# Side-chain edits in a minibinder for a PadR family regulator

The target is a PadR family transcriptional regulator from Bacillota.

Target sequence: MKKKDRFSEPSLFVLISLAEKNCHGYAIMEDIEKNYNIKLGAGTLYGAITRLEKAGFIQVLESNDRKKPYKLTDAGREYLSNQIKEIQEITALGAKRLGLI

Starting minibinder sequence: HAEELRKTLKELREFLKEFDGVDDEDMYDFFDEVTSVFVEFQRVVNAVEDEAEENGLEEIEPEDARLIRQNQAVIAELFQKIDARFEEIRRAQ

The predicted pose of the binder on its target:
Amino acid sequence: MKKKDRFSEPSLFVLISLAEKNCHGYAIMEDIEKNYNIKLGAGTLYGAITRLEKAGFIQVLESNDRKKPYKLTDAGREYLSNQIKEIQEITALGAKRLGLI
Amino acid sequence: HAEELRKTLKELREFLKEFDGVDDEDMYDFFDEVTSVFVEFQRVVNAVEDEAEENGLEEIEPEDARLIRQNQAVIAELFQKIDARFEEIRRAQ
Repeated sequence: MKKKDRFSEPSLFVLISLAEKNCHGYAIMEDIEKNYNIKLGAGTLYGAITRLEKAGFIQVLESNDRKKPYKLTDAGREYLSNQIKEIQEITALGAKRLGLI
Repeated sequence: HAEELRKTLKELREFLKEFDGVDDEDMYDFFDEVTSVFVEFQRVVNAVEDEAEENGLEEIEPEDARLIRQNQAVIAELFQKIDARFEEIRRAQ
């Protein structure tokens, strides 16, 4: 059973990475692969980044460099907080029903 | 918007030409550079689509559509090549 399919979009993982600090796309990809033990393709990461920017949840920071860092916006932080709360509720119910708690 | 789409297309084609000369240690920066152009490209696509919708058009301008398809084709090739290189790098570690 794939964790990715259940908790869905790479978008959530991108938001979590940016909640710690502003960073470039490769740093986001490396953080996700390291912490969740999954492999993201460039296109998958990218689709997530562009969708999140269009939604106003992340923004590109201005830089003199050709590569630019991303930042979590206030709207993105609020959306992420709500998603985390929902996941906490789901896992709590599941754990109770399985007798883990 | 055609000029913006030609600009991103030119930049993406330059990345494609550069790809074989990018060392493993530079691939991370290369990926981030490609990523930045793709985000700009998507912003232009969004603007083209928003402008068409705002003006009551059912379709975007044919030249913009052609340029968008050309950008998408180069992006797909770049992402395929980058993914394959990252697989090679991971295997060597």

Every structure and binding outcome described here is a computed prediction, and none has been measured.

## D32H

Replacing binder D32 with histidine reduces predicted binding relative to the starting design, which serves as the reference until a mutant surpasses it. D32, on helix 2, hydrogen-bonds to the backbone of target G25 and Y26 and lies against H24, Y26 and K67. The mutant cannot be placed reliably on the target, so its contacts are unknown. A compact carboxylate is a good partner for backbone NH groups, and an imidazole ring is probably a poor substitute.

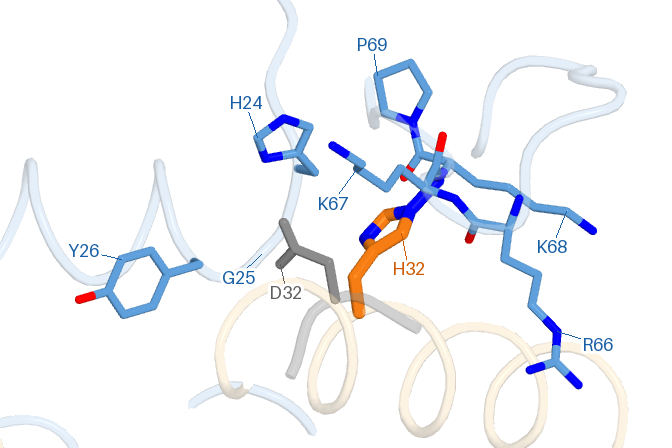
Binder edit D32H near target H24, G25, Y26 and K67, with the old side chain gray, the new one orange and target residues blue. Only one of the repeated predictions is pictured each time, with dashes for its possible hydrogen bonds; some don't hold up in repeat predictions, and the text doesn't count them.

## F31I/V39A

The F31I/V39A mutant is less likely to bind, by the model. On binder helix 2, F31 covers a largely nonpolar patch formed by target G25, Y26, M29, A42 and L45, while binder V39 touches target Y70. No dependable bound structure emerges for the mutant. Both edits shrink a hydrophobic side chain and plausibly leave the surface underfilled, but their effects cannot be separated.

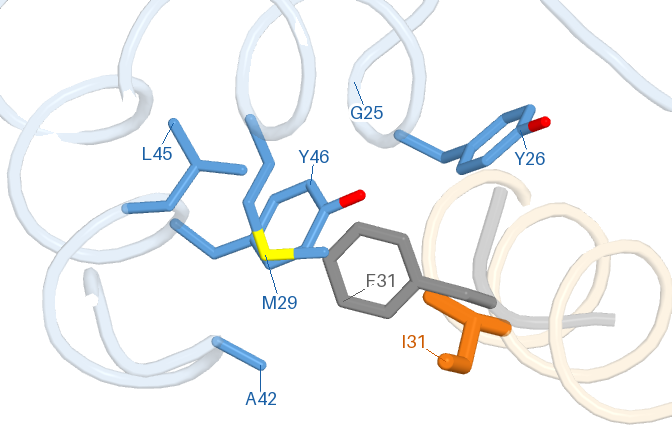
Binder edit F31I among target G25, Y26, M29, A42 and L45.

## D29F/F86M

Together, D29F and F86M are predicted to impair binding. Binder D29 on helix 2 forms a salt bridge with target K67, and binder F86 on helix 3 rests against target Y26 and M29. The mutant's placement is uncertain. Phenylalanine cannot supply the charge that pairs with lysine, and methionine trades a flat ring for a flexible chain, so either edit could be responsible.

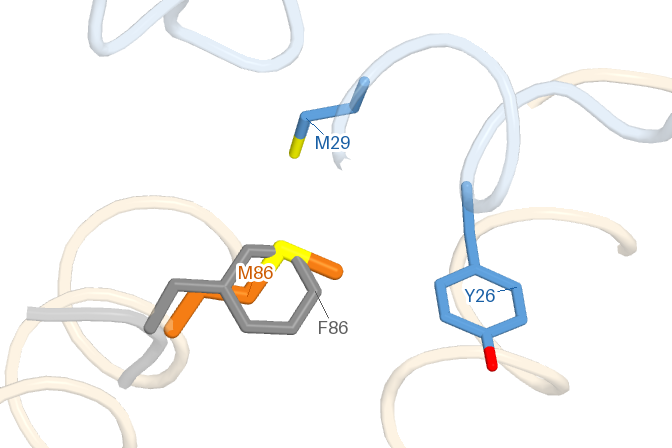
Binder edit F86M beside target Y26 and M29.

## F38Y/R90V

Predicted affinity falls with F38Y/R90V. In the reference, binder F38 on helix 2 contacts target Y46 and T50. Binder R90 on helix 3 pairs with target E33, although it also lies near the positive charge of target K39. Valine would remove both the attraction and the repulsion, while tyrosine adds a hydroxyl that needs room. Without a trustworthy model of the mutant complex, the cause remains open.

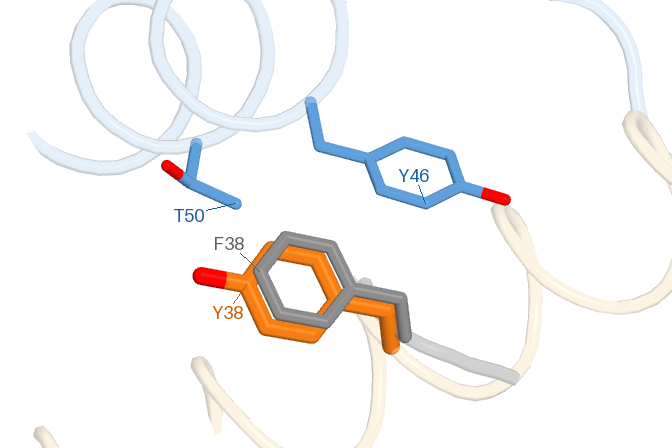
Binder edit F38Y next to target Y46 and T50.

## D32Y

With D32Y, predicted binding is reduced, and the binder has no well-defined position on the target. Tyrosine is much larger than aspartate and lacks the carboxylate suited to the backbone of target G25 and Y26. Histidine and tyrosine can both form hydrogen bonds, so their shared result suggests that the size and charge of aspartate matter as well.

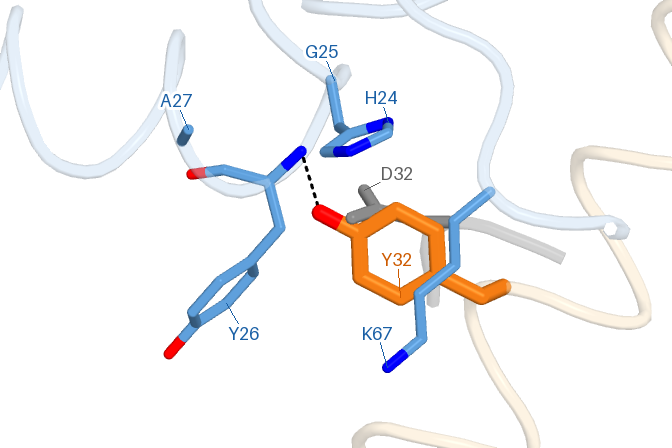
Binder edit D32Y with target H24, G25, Y26, A27 and K67.

## E33P

The binder edit E33P lowers predicted affinity. The original glutamate makes a salt bridge with target R66 and lies along both R66 and K67. The mutant's contacts cannot be assigned with confidence. Proline removes the charge and also lacks the backbone NH needed within a helix, so it may distort helix 2 right beside binder F31 and D32.

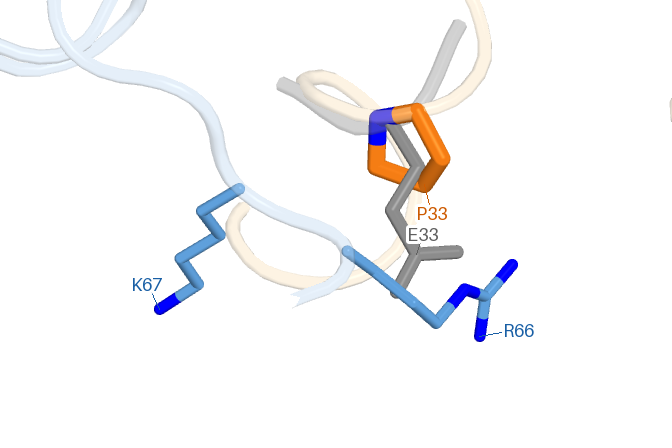
Binder edit E33P facing target R66 and K67.

## F79Y

Predicted binding is essentially unchanged by F79Y. From binder helix 3, either ring lies against target A42, G43 and Y46. The shared aromatic surface seems to do the work, with the hydroxyl tolerated but adding no evident benefit. The edit is not carried forward.

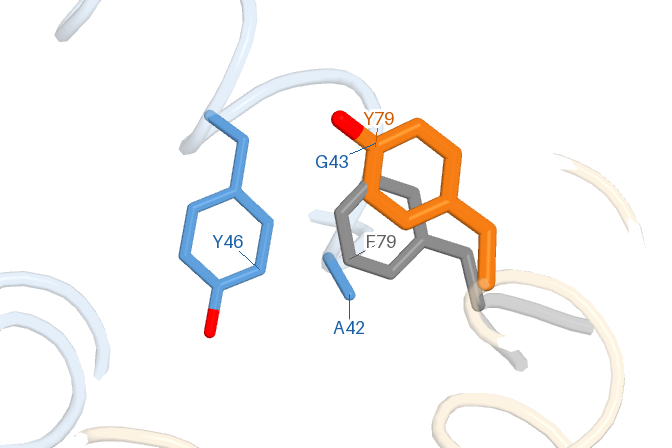
Binder edit F79Y alongside target A42, G43 and Y46.

## F31N/F79G

Combining F31N with F79G makes the design less likely to bind, by the model. The two binder phenylalanines reach from helices 2 and 3 onto adjoining target surfaces that meet at A42. The prediction does not settle on a bound arrangement for the mutant. A small polar amide and a glycine would leave much of this area uncovered, a likely cost that cannot be divided between the edits.

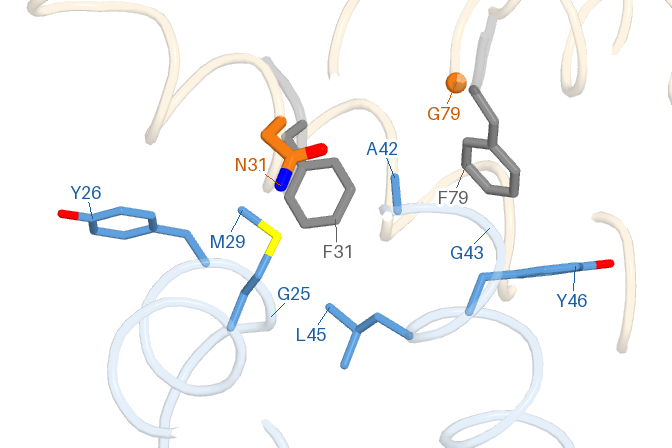
Binder edits F31N/F79G near target Y26, M29, A42, G43, L45 and Y46.

## D83Y

D83Y is predicted to impair binding. Binder D83, on helix 3, sits against target G41 and A42 and hydrogen-bonds to the A42 backbone. How the mutant would dock is unclear. As at binder position 32, a short acidic side chain approaches the target's main chain, and a bulky phenol probably cannot reproduce that geometry.

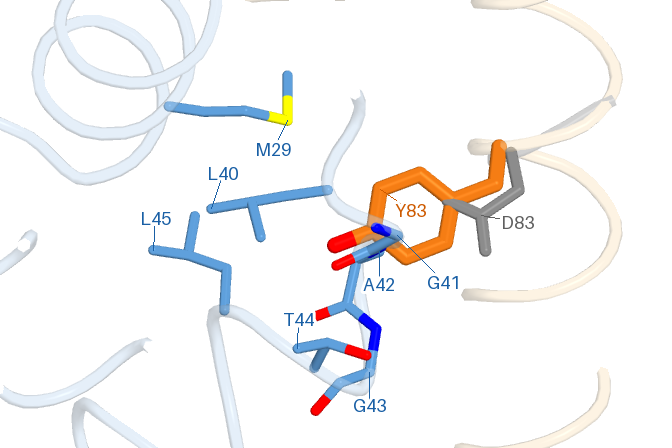
Binder edit D83Y, overlaid on the reference pose, near target L40, G41, A42 and G43.

## S36E

Changing binder S36 to glutamate reduces predicted binding. This helix 2 serine hydrogen-bonds to the backbone of target K68, and the mutant yields no reliable complex for comparison. An acid might seem well suited to the basic target loop of R66, K67 and K68, but the result suggests that a short hydroxyl fits here better than a long charged side chain.

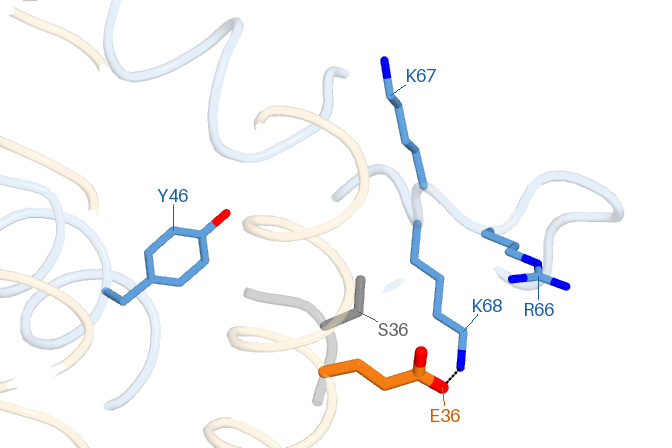
Binder edit S36E with target Y46, R66, K67 and K68.

## R43N/F86Y

For R43N/F86Y, predicted affinity falls. Binder R43 on helix 2 forms a salt bridge with target E53 and touches V60, a role for which asparagine lacks both length and charge. The other edit adds a hydroxyl to the binder ring that meets target Y26 and M29. Losing the salt bridge is a plausible cause, but the mutant's binding mode is unresolved and neither edit is tested alone.

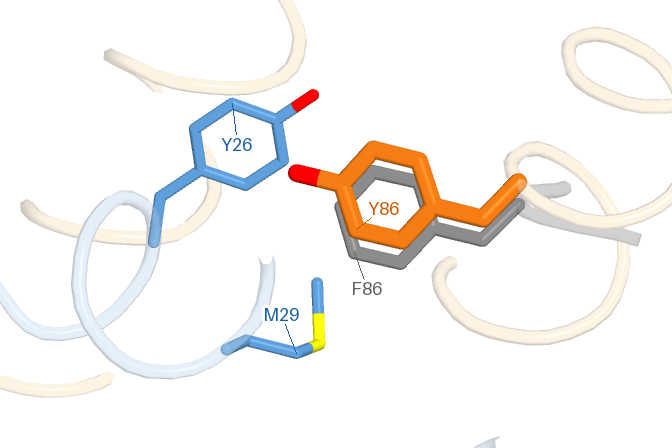
Binder edit F86Y beside target Y26 and M29.

## Y28P

With Y28P, predicted affinity rises sharply, and this mutant becomes the reference. Both tyrosine and proline at binder position 28 touch target Y26, so the contacts alone do not explain the gain. The position lies early in helix 2, where proline is generally easier to accommodate than farther along, as at binder position 33. Its compact, rigid ring may steady the backbone or let the helix seat more comfortably.

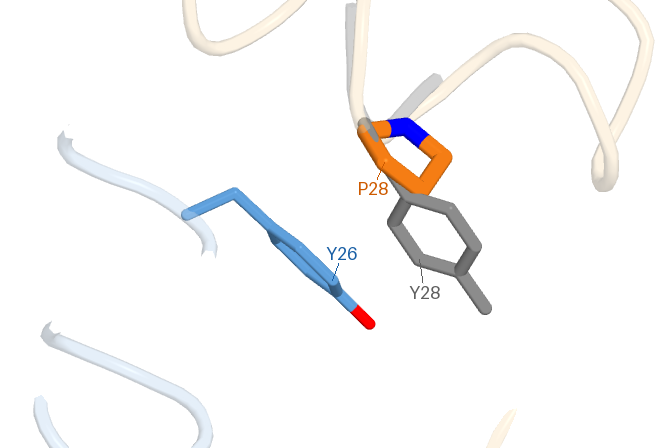
Binder edit Y28P against target Y26.

## P28F

P28F greatly reduces predicted binding, and the reference keeps its proline. Phenylalanine still contacts target Y26, just as proline and tyrosine do. Since both aromatic residues fare much worse than proline, the tyrosine hydroxyl is unlikely to be the problem. Aromatic bulk, or the absence of proline's backbone constraint, fits the results better.

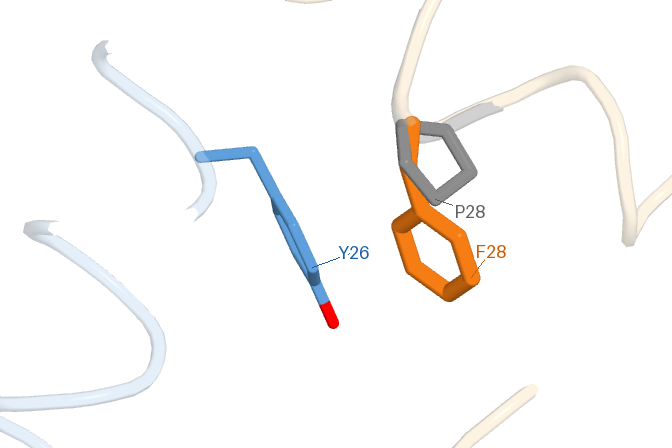
Binder edit P28F against target Y26.

## F38A/V39I

Predicted binding is greatly improved by F38A/V39I, and both edits join P28 in the reference. Binder A38 retains the contact with target Y46 and the hydrogen bond to it from the binder backbone. Where V39 reaches only target Y70, I39 meets Y46, I49 and Y70. Elsewhere, binder D29 gains contact with target K67 and binder D83 with target A42, while binder Q42 loses a hydrogen bond to target Y46.

Isoleucine may fill the hydrophobic surface more completely as alanine makes room next door. The edits arrive together, however, so the credit belongs to the pair.

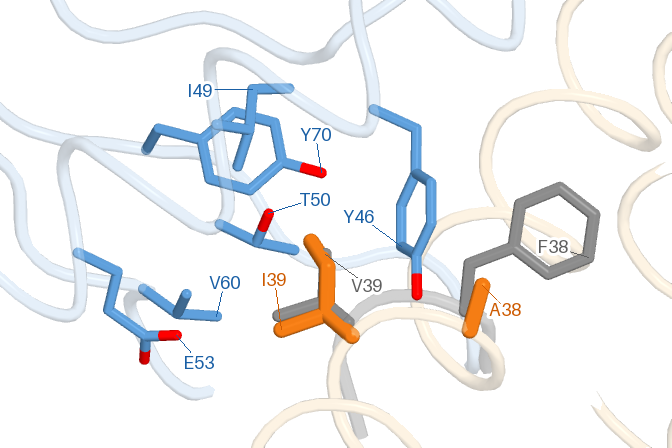
Binder edits F38A/V39I near target Y46, I49, T50 and Y70.

## F31N/Q42N

By the model, F31N/Q42N is less likely to bind than the reference. Binder N31 only grazes target Y26, M29 and A42, and loses the contacts that F31 makes with G25 and L45. Binder N42 touches target T50 as the glutamine does. New contacts from binder D32, I75 and R90 to target G25, Y46 and K39, respectively, do not compensate. The loss of aromatic packing is the more visible change, although this pair does not isolate it.

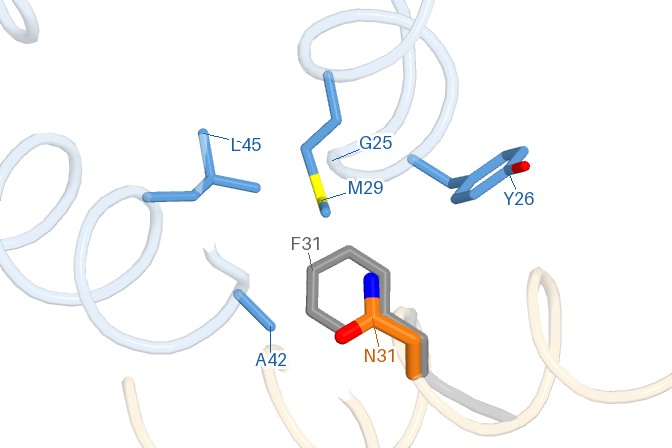
Binder edit F31N among target G25, Y26, M29, A42 and L45.

## P28F in the F38A/V39I background

Applied to the reference that now carries A38 and I39, P28F is predicted to impair binding. Contact with target Y26 again survives the exchange. The preference for proline thus holds in both backgrounds, which suggests that it reflects local shape or backbone behavior near binder position 28.

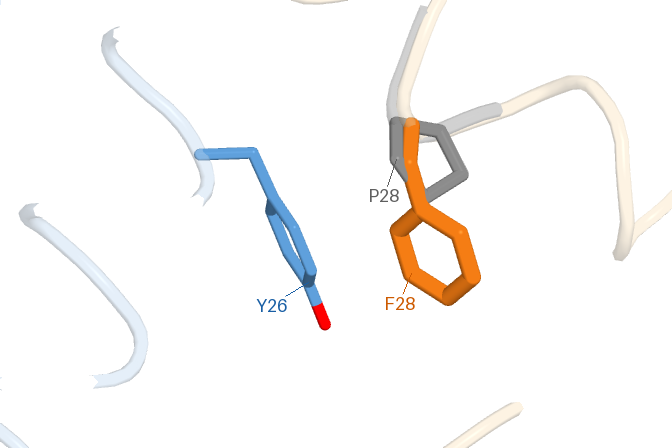
Binder edit P28F next to target Y26.

## D83K/R90Q

Predicted affinity falls steeply with D83K/R90Q. Binder K83 makes no lasting contact with the target, giving up aspartate's fit against G41 and A42 and its backbone hydrogen bond. Binder Q90 hydrogen-bonds to target K39 in place of arginine's salt bridge with target E33. The salt bridge from binder E87 to target K39 also disappears. Together, the edits appear to dismantle the polar attachment of helix 3.

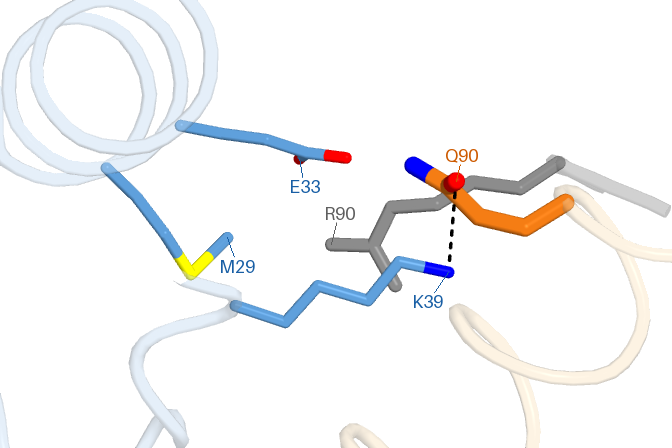
Binder edit R90Q with target M29, E33 and K39.

## D32A/A38M

The D32A/A38M mutant is far less likely to bind, by the model. Binder A32 touches target H24 and K67 but loses the hydrogen bonds to the G25 and Y26 backbone. Binder M38 keeps the same interactions with target Y46 as alanine. The missing hydrogen bonds offer an explanation consistent with D32H and D32Y, though added bulk at position 38 may contribute.

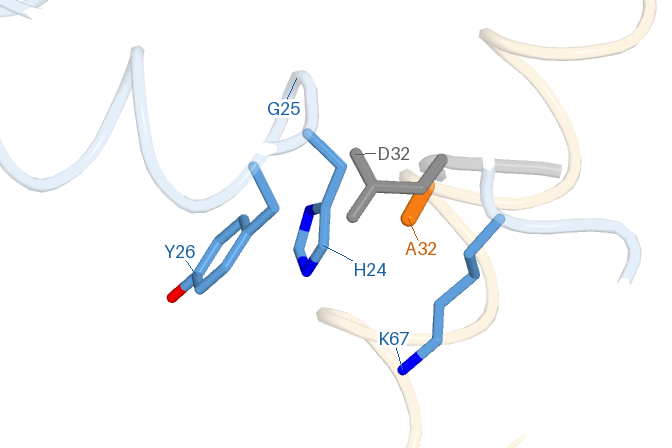
Binder edit D32A near target H24, G25, Y26 and K67.

## R90K

R90K leaves predicted binding about the same, and the reference retains arginine. Lysine at this helix 3 position preserves the salt bridge with target E33. A positive charge on a long side chain appears sufficient, with no special need for the guanidinium group.

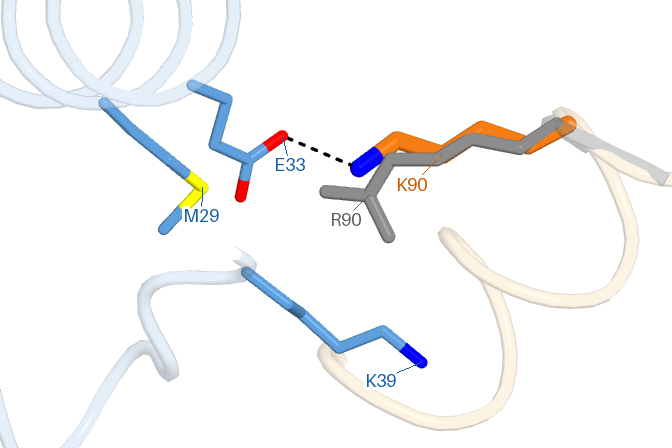
Binder edit R90K with target M29, E33 and K39.

## The final design and the target's preferences

The best design overall is Y28P/F38A/V39I, whose predicted binding is greatly improved over the start and whose interface is modelled with confidence.

Final sequence: HAEELRKTLKELREFLKEFDGVDDEDMPDFFDEVTSVAIEFQRVVNAVEDEAEENGLEEIEPEDARLIRQNQAVIAELFQKIDARFEEIRRAQ

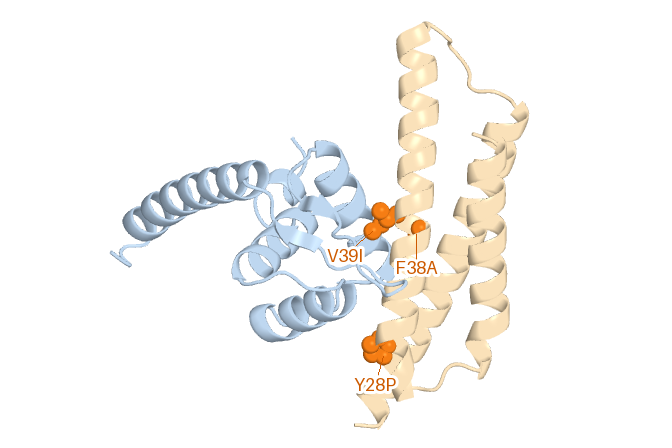
The whole final complex, with the target pale blue, the binder pale orange and the side chains changed by Y28P/F38A/V39I as orange spheres.

The predictions favor a binder that presents closely fitted nonpolar side chains from helices 2 and 3. Binder F31 covers the patch around target Y26, M29 and L45, with binder F86 alongside, and either phenylalanine or tyrosine serves at position 79. Larger is not always better: proline is preferred to either aromatic residue tried at binder position 28, and A38 with I39 is preferred to F38 with V39.

Around this core, the models favor short polar side chains that meet the target's backbone: binder D32 at target G25 and Y26, binder S36 at target K68, and binder D83 at target A42. Complementary charges complete the interface, with binder D29 facing target K67, binder R43 facing target E53, binder E87 facing target K39, and arginine or lysine at binder position 90 facing target E33. The separate worth of these salt bridges is less certain, since the mutants that remove them carry more than one edit.

The predictions argue against rings or long side chains at the backbone-binding positions, proline at binder position 33 within helix 2, and combinations of edits that shrink F31 or strip away the matching charges.